The target is D-ribose pyranase from Staphylococcus haemolyticus.

Target sequence: MYKTGILNSDISKVLSDLGHTDQIVIADCGLPVPKDVKKIDLALTLGQPSFLEVYEVLKQHMEIEHVTIAEEMEVDNAPIFEQVTKDFSEIEQVNHETFKALTKNAKAIIRTGEATPYANIILQSGVIF

Starting minibinder: SEAEYEAMKALGFTESNIEGFFDALEGLREFADDKGLDFDEVVAAYFEEMFEFLKKNGKLLNQ

In silico complex, binder last:
């Protein structure tokens, strides 16, 4: 569910249209984007914006009931893995190939400039009842 | 990739790190195409960022 605030207009459009269980991906610069999925490219350069910068903004602007990350993130990107596990209890871990396949269902993929490995997350929209 | 593989091992990359680097190449091609950049230059910049990340986080072998 979308929460109001100042936000990039492409992102706010997607968030305002989210239904319960719809998914958005935040991606590093190396994640391929499926041809039928909306790409919101925030990358200014390699490294900027970081995954965590965009991740923190999205957490503030949507209700998130469940997240999915690659199993490889735990081993190869401990800083991001630790932040995600600190923030969420409903975490699904899948191998990276499965992660890429799941992104086909996303309403949008937000590409960051993040140049560290496996820095990708699927955010599933929740509701407030 | 043969020379890159050997160089990455020599710098202390684990097998998993090397797999992650090569896995990213498809997305980096898309990134380069989208921004009108030379693919080889983008890959080199990505490698430098990944290497510094691993070095700073104590993930390179022999640190």
């Amino acid at each position: 569910m979308y929460k109001t605030g100042i936000l990039n207009s492409d992102i706010s459009k997607v968030l305002s249209d989210l239904g319960h269980t719809d998914q958005i991906v935040i991606a590093d610069c190396g994640l391929p984007v499926p041809k039928d999925v909306k790409k919101i490219d925030l990358a200014l350069t390699l490294g900027q914006p970081s995954f965590l910068e965009v991740y923190e903004v999205l957490k503030q602007h949507m209700e998130i009931e469940h997240v999915t990350i690659a199993e490889e993130m735990e081993v190869d990107n401990a800083p991001i893995f630790e932040q995600v596990t600190k923030d969420f209890s409903e975490i699904e871990q899948v191998n990276h190939e499965t992660f890429k396949a799941l992104t086909k269902n996303a309403k949008a993929i937000i590409r960051t400039g993040e140049a560290t490995p496996y820095a990708n997350i699927i955010l599933q929209s929740g509701v407030i009842f | 990739s043969e020379a890159e593989y050997e160089a990455m091992k020599a710098l202390g990359f684990t097998e998993s790190n090397i797999e992650g680097f090569f896995d990213a190449l498809e997305g980096l091609r898309e990134f380069a195409d989208d921004k009108g950049l030379d693919f080889d230059e983008v890959v080199a910049a990505y490698f430098e960022e990944m290497f510094e990340f691993l070095k700073k986080n104590g993930k390179l072998l022999n640190q």

Every structure and binding outcome here comes from computation, and none from experiment.

What happens when the binder's serine 16 goes to tyrosine and alanine 24 to threonine? Both lie on helix 2, where Ser16 hydrogen-bonds to target Asp76 and Ala24 grazes target Gly30.

The result is a large predicted loss, so the starting design remains the baseline. Tyr16 bonds to and rests on target Glu72 instead, Thr24 adds no contact, and binder Leu28 leaves target Gly30. Losing the Asp76 bond may matter, but either substitution could be responsible.

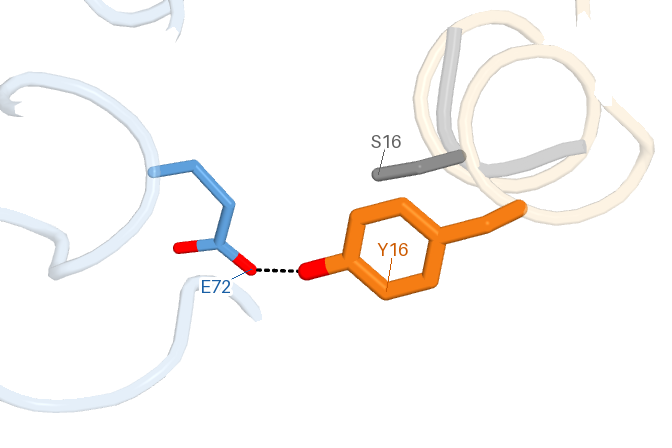
Serine 16 to tyrosine near target Glu72, with the old side chain gray, the new one orange and target residues blue. Dashes in these pictures mark polar contacts in a single prediction; the discussion ignores those that don't recur across predictions.

How does a candidate fare with glutamate 26 to leucine and lysine 35 to arginine? On helix 2, Glu26 lies against target Pro32, while Lys35 forms a salt bridge with target Asp41 and bonds to the backbone of target Ala43.

It shows a predicted loss. Arg35 keeps lysine's contacts, but Leu26 only brushes Pro32, so reduced packing is a plausible cause.

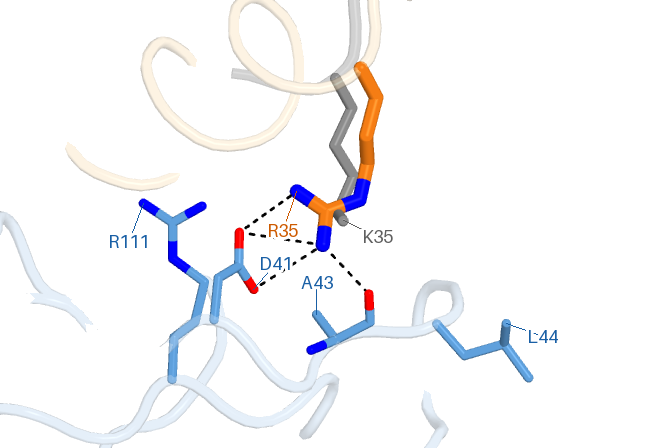
Lysine 35 to arginine beside target Asp41, Ala43 and Arg111.

What does glutamate 49 to isoleucine do? This helix 3 residue rests on target Ala115.

The predicted loss is large, and the binder can no longer be placed reliably. Isoleucine branches close to the backbone, which may suit this helical site poorly.

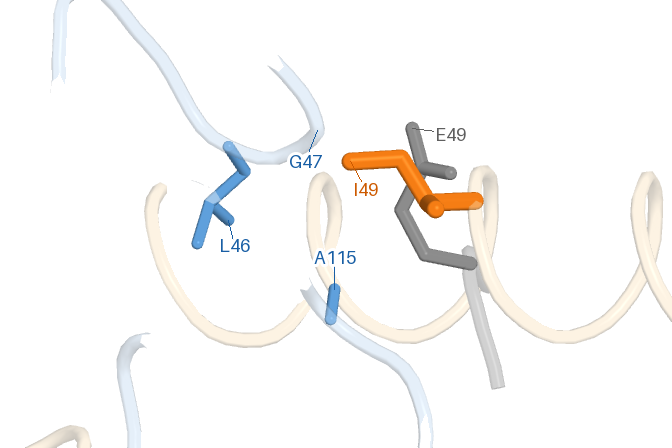
Glutamate 49 to isoleucine near target Leu46, Gly47 and Ala115.

What about glutamate 49 to tryptophan, with lysine 59 to glutamate? Glu49 touches target Ala115, and Lys59, in a binder loop, skims target Val75.

A predicted loss follows. Trp49 spreads over target Leu46, Gly47 and Ala115, while Glu59 stays peripheral. These contacts do not explain the decline.

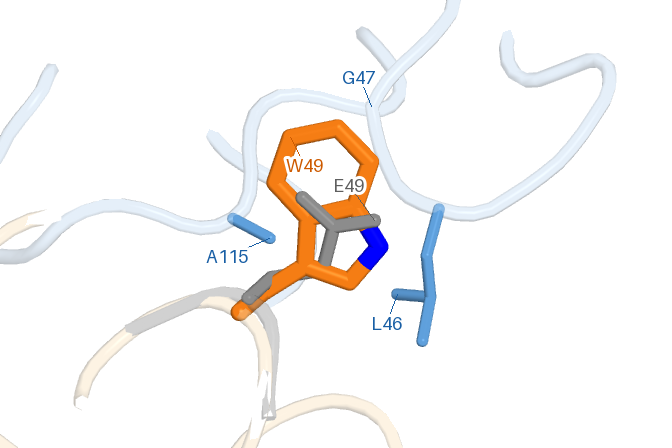
Glutamate 49 to tryptophan near target Leu46, Gly47 and Ala115.

What comes of glycine 20 to alanine and phenylalanine 31 to tyrosine, both on helix 2? Gly20 scarcely reaches target Tyr118, and Phe31 nestles among target Cys29, Ala43, Leu46 and Arg111.

This candidate brings a predicted gain and becomes the baseline. Ala20 packs against target Pro117 and Tyr118, and Tyr31 keeps the old ring's neighbours. The added methyl may fill a small gap and steady the helix, though the two effects cannot be separated.

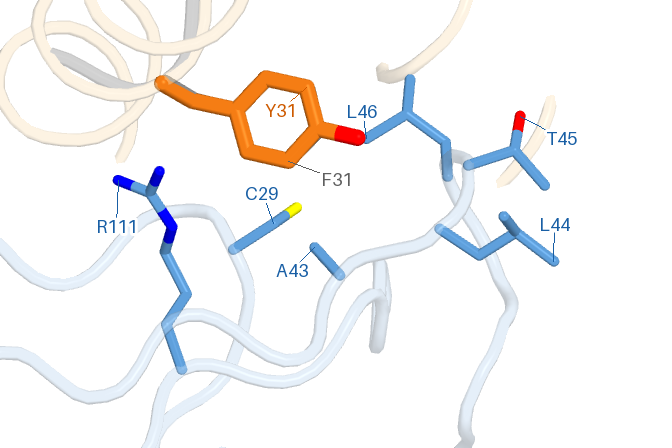
Phenylalanine 31 to tyrosine among target Cys29, Ala43, Leu46 and Arg111.

How do glutamate 30 to aspartate and methionine 50 to glutamate compare with this baseline? Glu30, on helix 2, touches target Pro32 and bonds to the backbone of target Val33. Met50, on helix 3, covers target Pro117.

They give a large predicted loss, with no dependable binding arrangement. Aspartate may be too short for the backbone bond, and Glu50 would press a charge against a nonpolar ring.

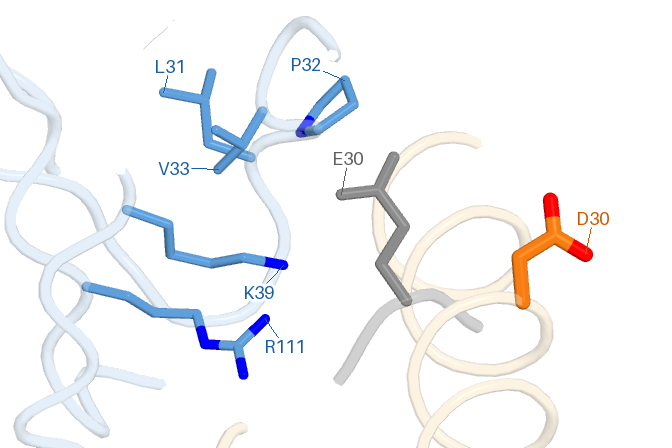
Glutamate 30 to aspartate near target Pro32 and Val33.

What if aspartate 34 goes to serine and tyrosine 46 to arginine? Asp34, on helix 2, forms salt bridges with target Lys39 and Arg111. Tyr46, on helix 3, lies on target Cys29 and Ala115.

The pair incurs a large predicted loss. Ser34 has only a hydrogen bond to Arg111, and binder Arg46 bonds to the backbone of Ala115 but leaves Cys29. Some contacts appear elsewhere, while packing on target Pro32 disappears. Lost charge pairing and aromatic packing may both contribute.

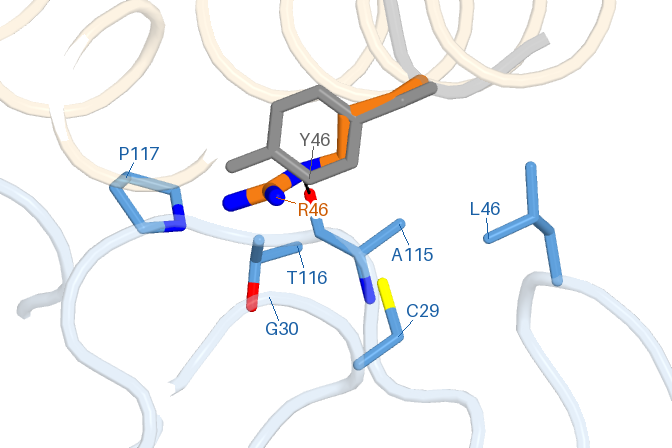
Tyrosine 46 to arginine near target Cys29 and Ala115.

Where do alanine 24 to arginine and aspartate 34 to lysine lead? Ala24 just meets target Gly30, and Asp34 pairs with target Lys39 and Arg111.

They lead to a large predicted loss and an uncertain complex. Lys34 would face two positive charges, and Arg24 may be too bulky for its site.

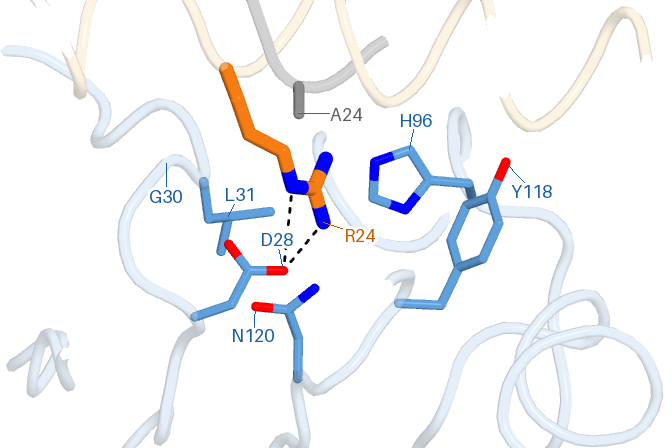
Alanine 24 to arginine near target Gly30, His96 and Tyr118.

What follows from returning tyrosine 31 to phenylalanine while changing lysine 35 to glutamine? Tyr31 sits against target Cys29, Ala43, Leu46 and Arg111, and Lys35 engages target Asp41 and Ala43.

The outcome is a predicted loss. Phe31 keeps the same partners, whereas Gln35 retains just a hydrogen bond to Asp41. The missing salt bridge and Ala43 contacts are a likely cost, although tyrosine's hydroxyl may also count.

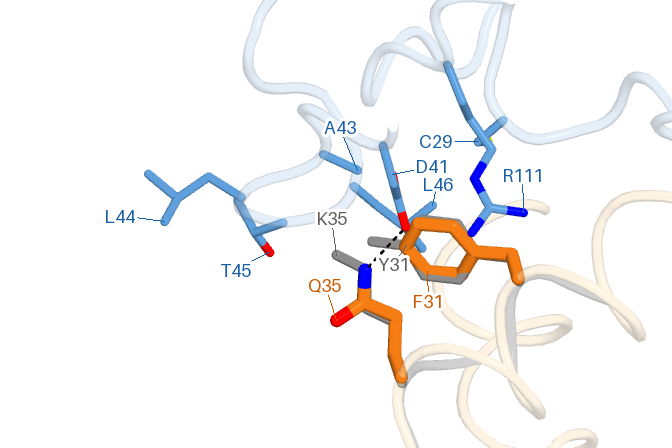
Tyrosine 31 to phenylalanine and lysine 35 to glutamine near target Cys29, Asp41, Ala43 and Arg111.

How does phenylalanine 53 to asparagine fare? From helix 3, the ring spans target Asn77, Pro79, Thr116 and Pro117.

It produces a predicted loss. Asn53 reaches only Thr116, suggesting that this proline-rich patch favors a broad nonpolar side chain.

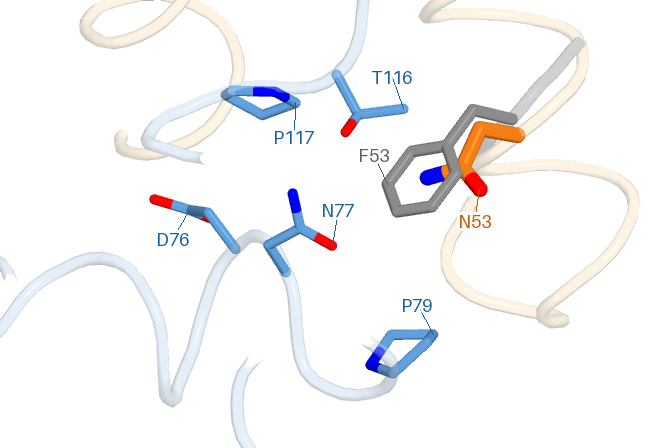
Phenylalanine 53 to asparagine near target Asn77, Pro79, Thr116 and Pro117.

What is the effect of glycine 27 to alanine? This helix 2 residue lightly touches the target loop from Cys29 to Pro32.

A single methyl causes a large predicted loss, leaving the binder without a settled position. The helix probably passes too close to the loop to admit a side chain.

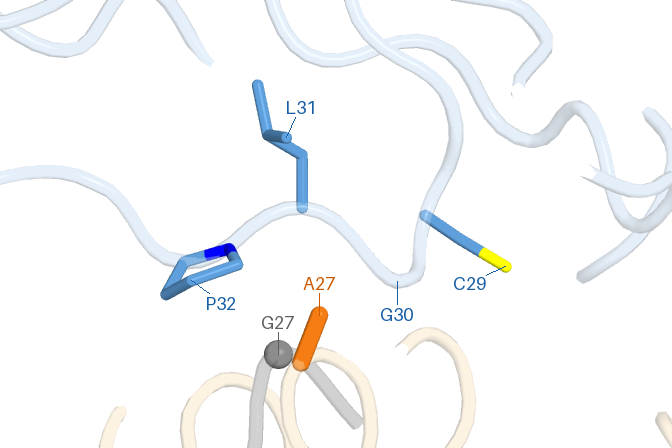
Glycine 27 to alanine beside target Cys29, Gly30, Leu31 and Pro32.

What happens with tyrosine 31 to glutamine plus phenylalanine 53 to serine? Tyr31 occupies the patch around target Cys29 and Ala43, and Phe53 the one around target Pro79 and Pro117.

The candidate suffers a large predicted loss, and its contacts cannot be trusted. Replacing both rings with smaller polar groups probably strips packing from both interface helices.

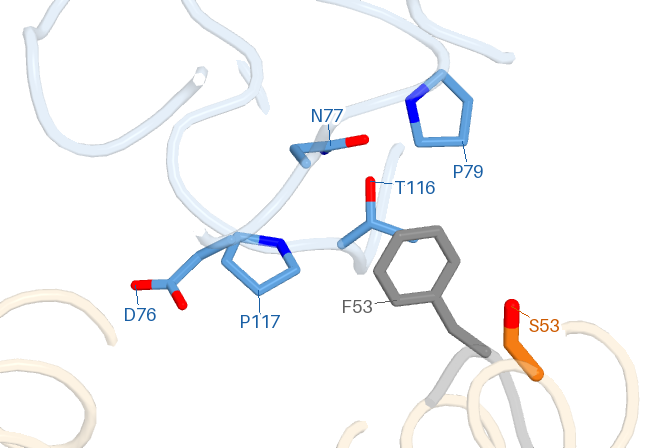
Phenylalanine 53 to serine near target Asn77, Pro79, Thr116 and Pro117.

What does tyrosine 46 to isoleucine do alone? The binder's ring contacts target Cys29 and Ala115.

Here the predicted loss is large, and no convincing complex emerges. Nonpolar character seems insufficient without tyrosine's reach and flat shape.

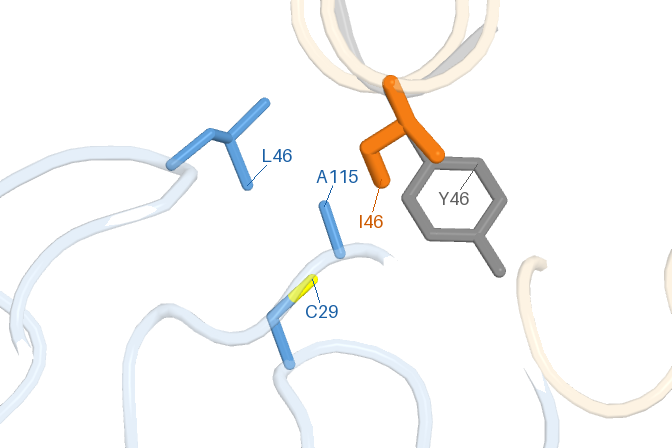
Tyrosine 46 to isoleucine near target Cys29, Leu46 and Ala115.

And tyrosine 46 to tryptophan, alongside glutamate 30 to arginine? Binder Tyr46 meets target Cys29 and Ala115, while Glu30 holds target Pro32 and Val33.

This too is a large predicted loss, with the binder's placement unresolved. Tryptophan may be oversized, and arginine cannot accept a backbone hydrogen bond as glutamate can. Either could be to blame.

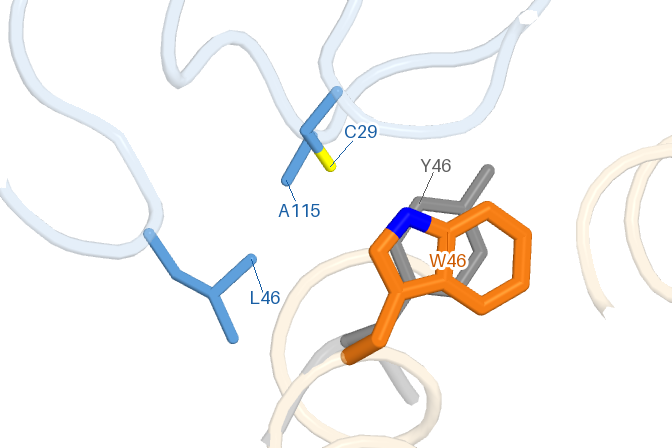
Tyrosine 46 to tryptophan near target Cys29, Leu46 and Ala115.

How do aspartate 34 to tryptophan and phenylalanine 53 to glutamine turn out? Asp34 bridges target Lys39 and Arg111, and Phe53 covers the patch around target Pro79 and Pro117.

Together they yield a large predicted loss and no reliable geometry. Removing both the negative charge and the nonpolar ring probably weakens separate anchors at once.

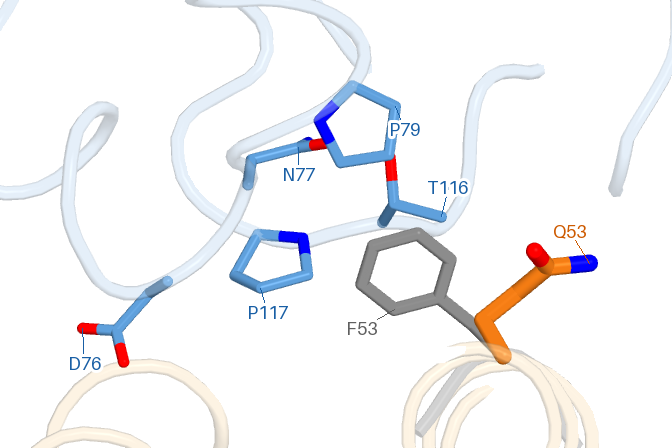
Phenylalanine 53 to glutamine near target Asn77, Pro79, Thr116 and Pro117.

What results from alanine 20 to threonine? The binder's methyl sits against target Pro117 and Tyr118.

The substitution carries a large predicted loss. Thr20 keeps both partners and adds a hydrogen bond to Tyr118, and binder Lys59 bonds to the backbone of target Val75. However, binder Phe53 leaves target Pro79, so the larger, branched residue may nudge the binder out of place.

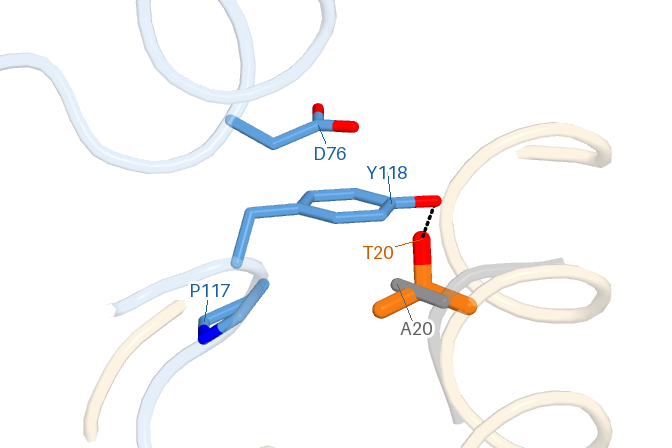
Alanine 20 to threonine near target Asp76, Pro117 and Tyr118.

What if leucine 54 goes to phenylalanine? This helix 3 residue has no consistent contact with the target.

The prediction is essentially unchanged, and the baseline stays. Phe54 reaches target Asp76 and Pro117, and binder Ala20 and Asp23 gain bonds to target Tyr118. Asp23 also loses its hydrogen bond to target His96 and salt bridge to target Lys100, so the changes may cancel.

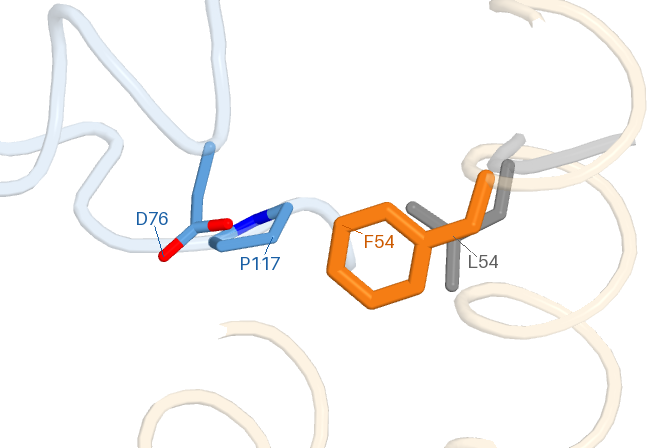
Leucine 54 to phenylalanine near target Asp76 and Pro117.

How does the binder respond to glutamate 49 to lysine? The original side chain leans on target Ala115.

The candidate is predicted to be about level and is not kept. Lys49 lies along target Leu46, Gly47 and Ala115. Since either charge serves and isoleucine does not, a long, flexible shape seems to matter more than charge.

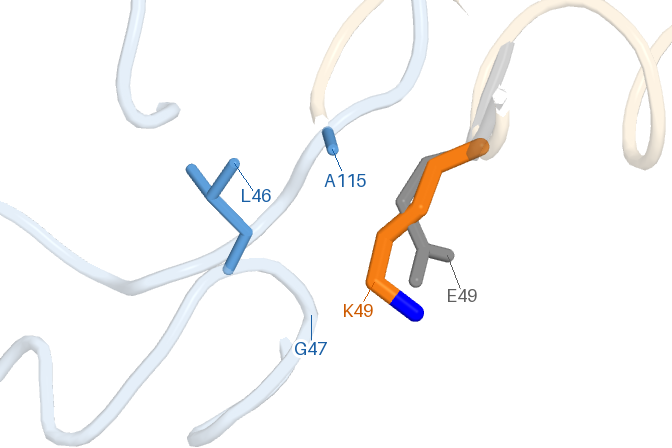
Glutamate 49 to lysine near target Leu46, Gly47 and Ala115.

What does glutamate 4 to alanine bring? Glu4, on the binder's helix 1, makes no lasting target contact.

It brings a predicted gain and is kept. Ala4 has no steady contact either, so the interface offers no explanation. Alanine may help stabilize the helix.

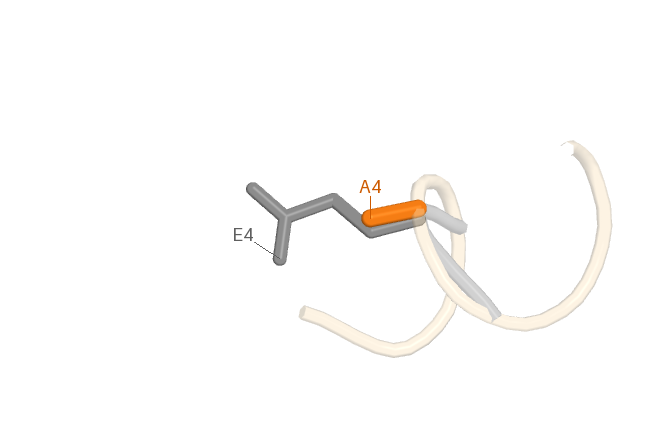
Glutamate 4 to alanine, with no target residue close enough to draw.

The best design overall is a predicted gain over the start and has a confidently modelled interface. It carries glutamate 4 to alanine, glycine 20 to alanine and phenylalanine 31 to tyrosine.

Final sequence: SEAAYEAMKALGFTESNIEAFFDALEGLREYADDKGLDFDEVVAAYFEEMFEFLKKNGKLLNQ

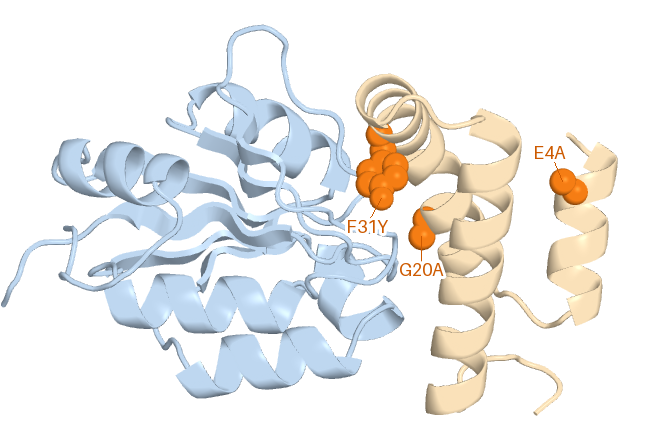
The final complex, with the target pale blue, the binder pale orange and the substituted side chains as orange spheres.

For this target, the predictions favor a binder that lays aromatic rings on the target's loops: Tyr31 and Tyr46 around target Cys29, and Phe53 across target Pro79 and Pro117. Close approaches call for small binder residues, glycine at 27 and alanine at 20. Binder position 49 accepts a flexible chain of either charge, and alanine is preferred at 4.

Paired substitutions suggest, less firmly, keeping binder Asp34 opposite target Lys39 and Arg111, and Lys35 opposite target Asp41. The same goes for the binder's hydrogen-bonding Ser16 and Glu30 and its nonpolar Met50. The predictions argue against enlarging the small residues, trading rings for polar groups, disrupting charge pairs, or placing side chains that branch near the backbone at binder positions 20, 46 and 49.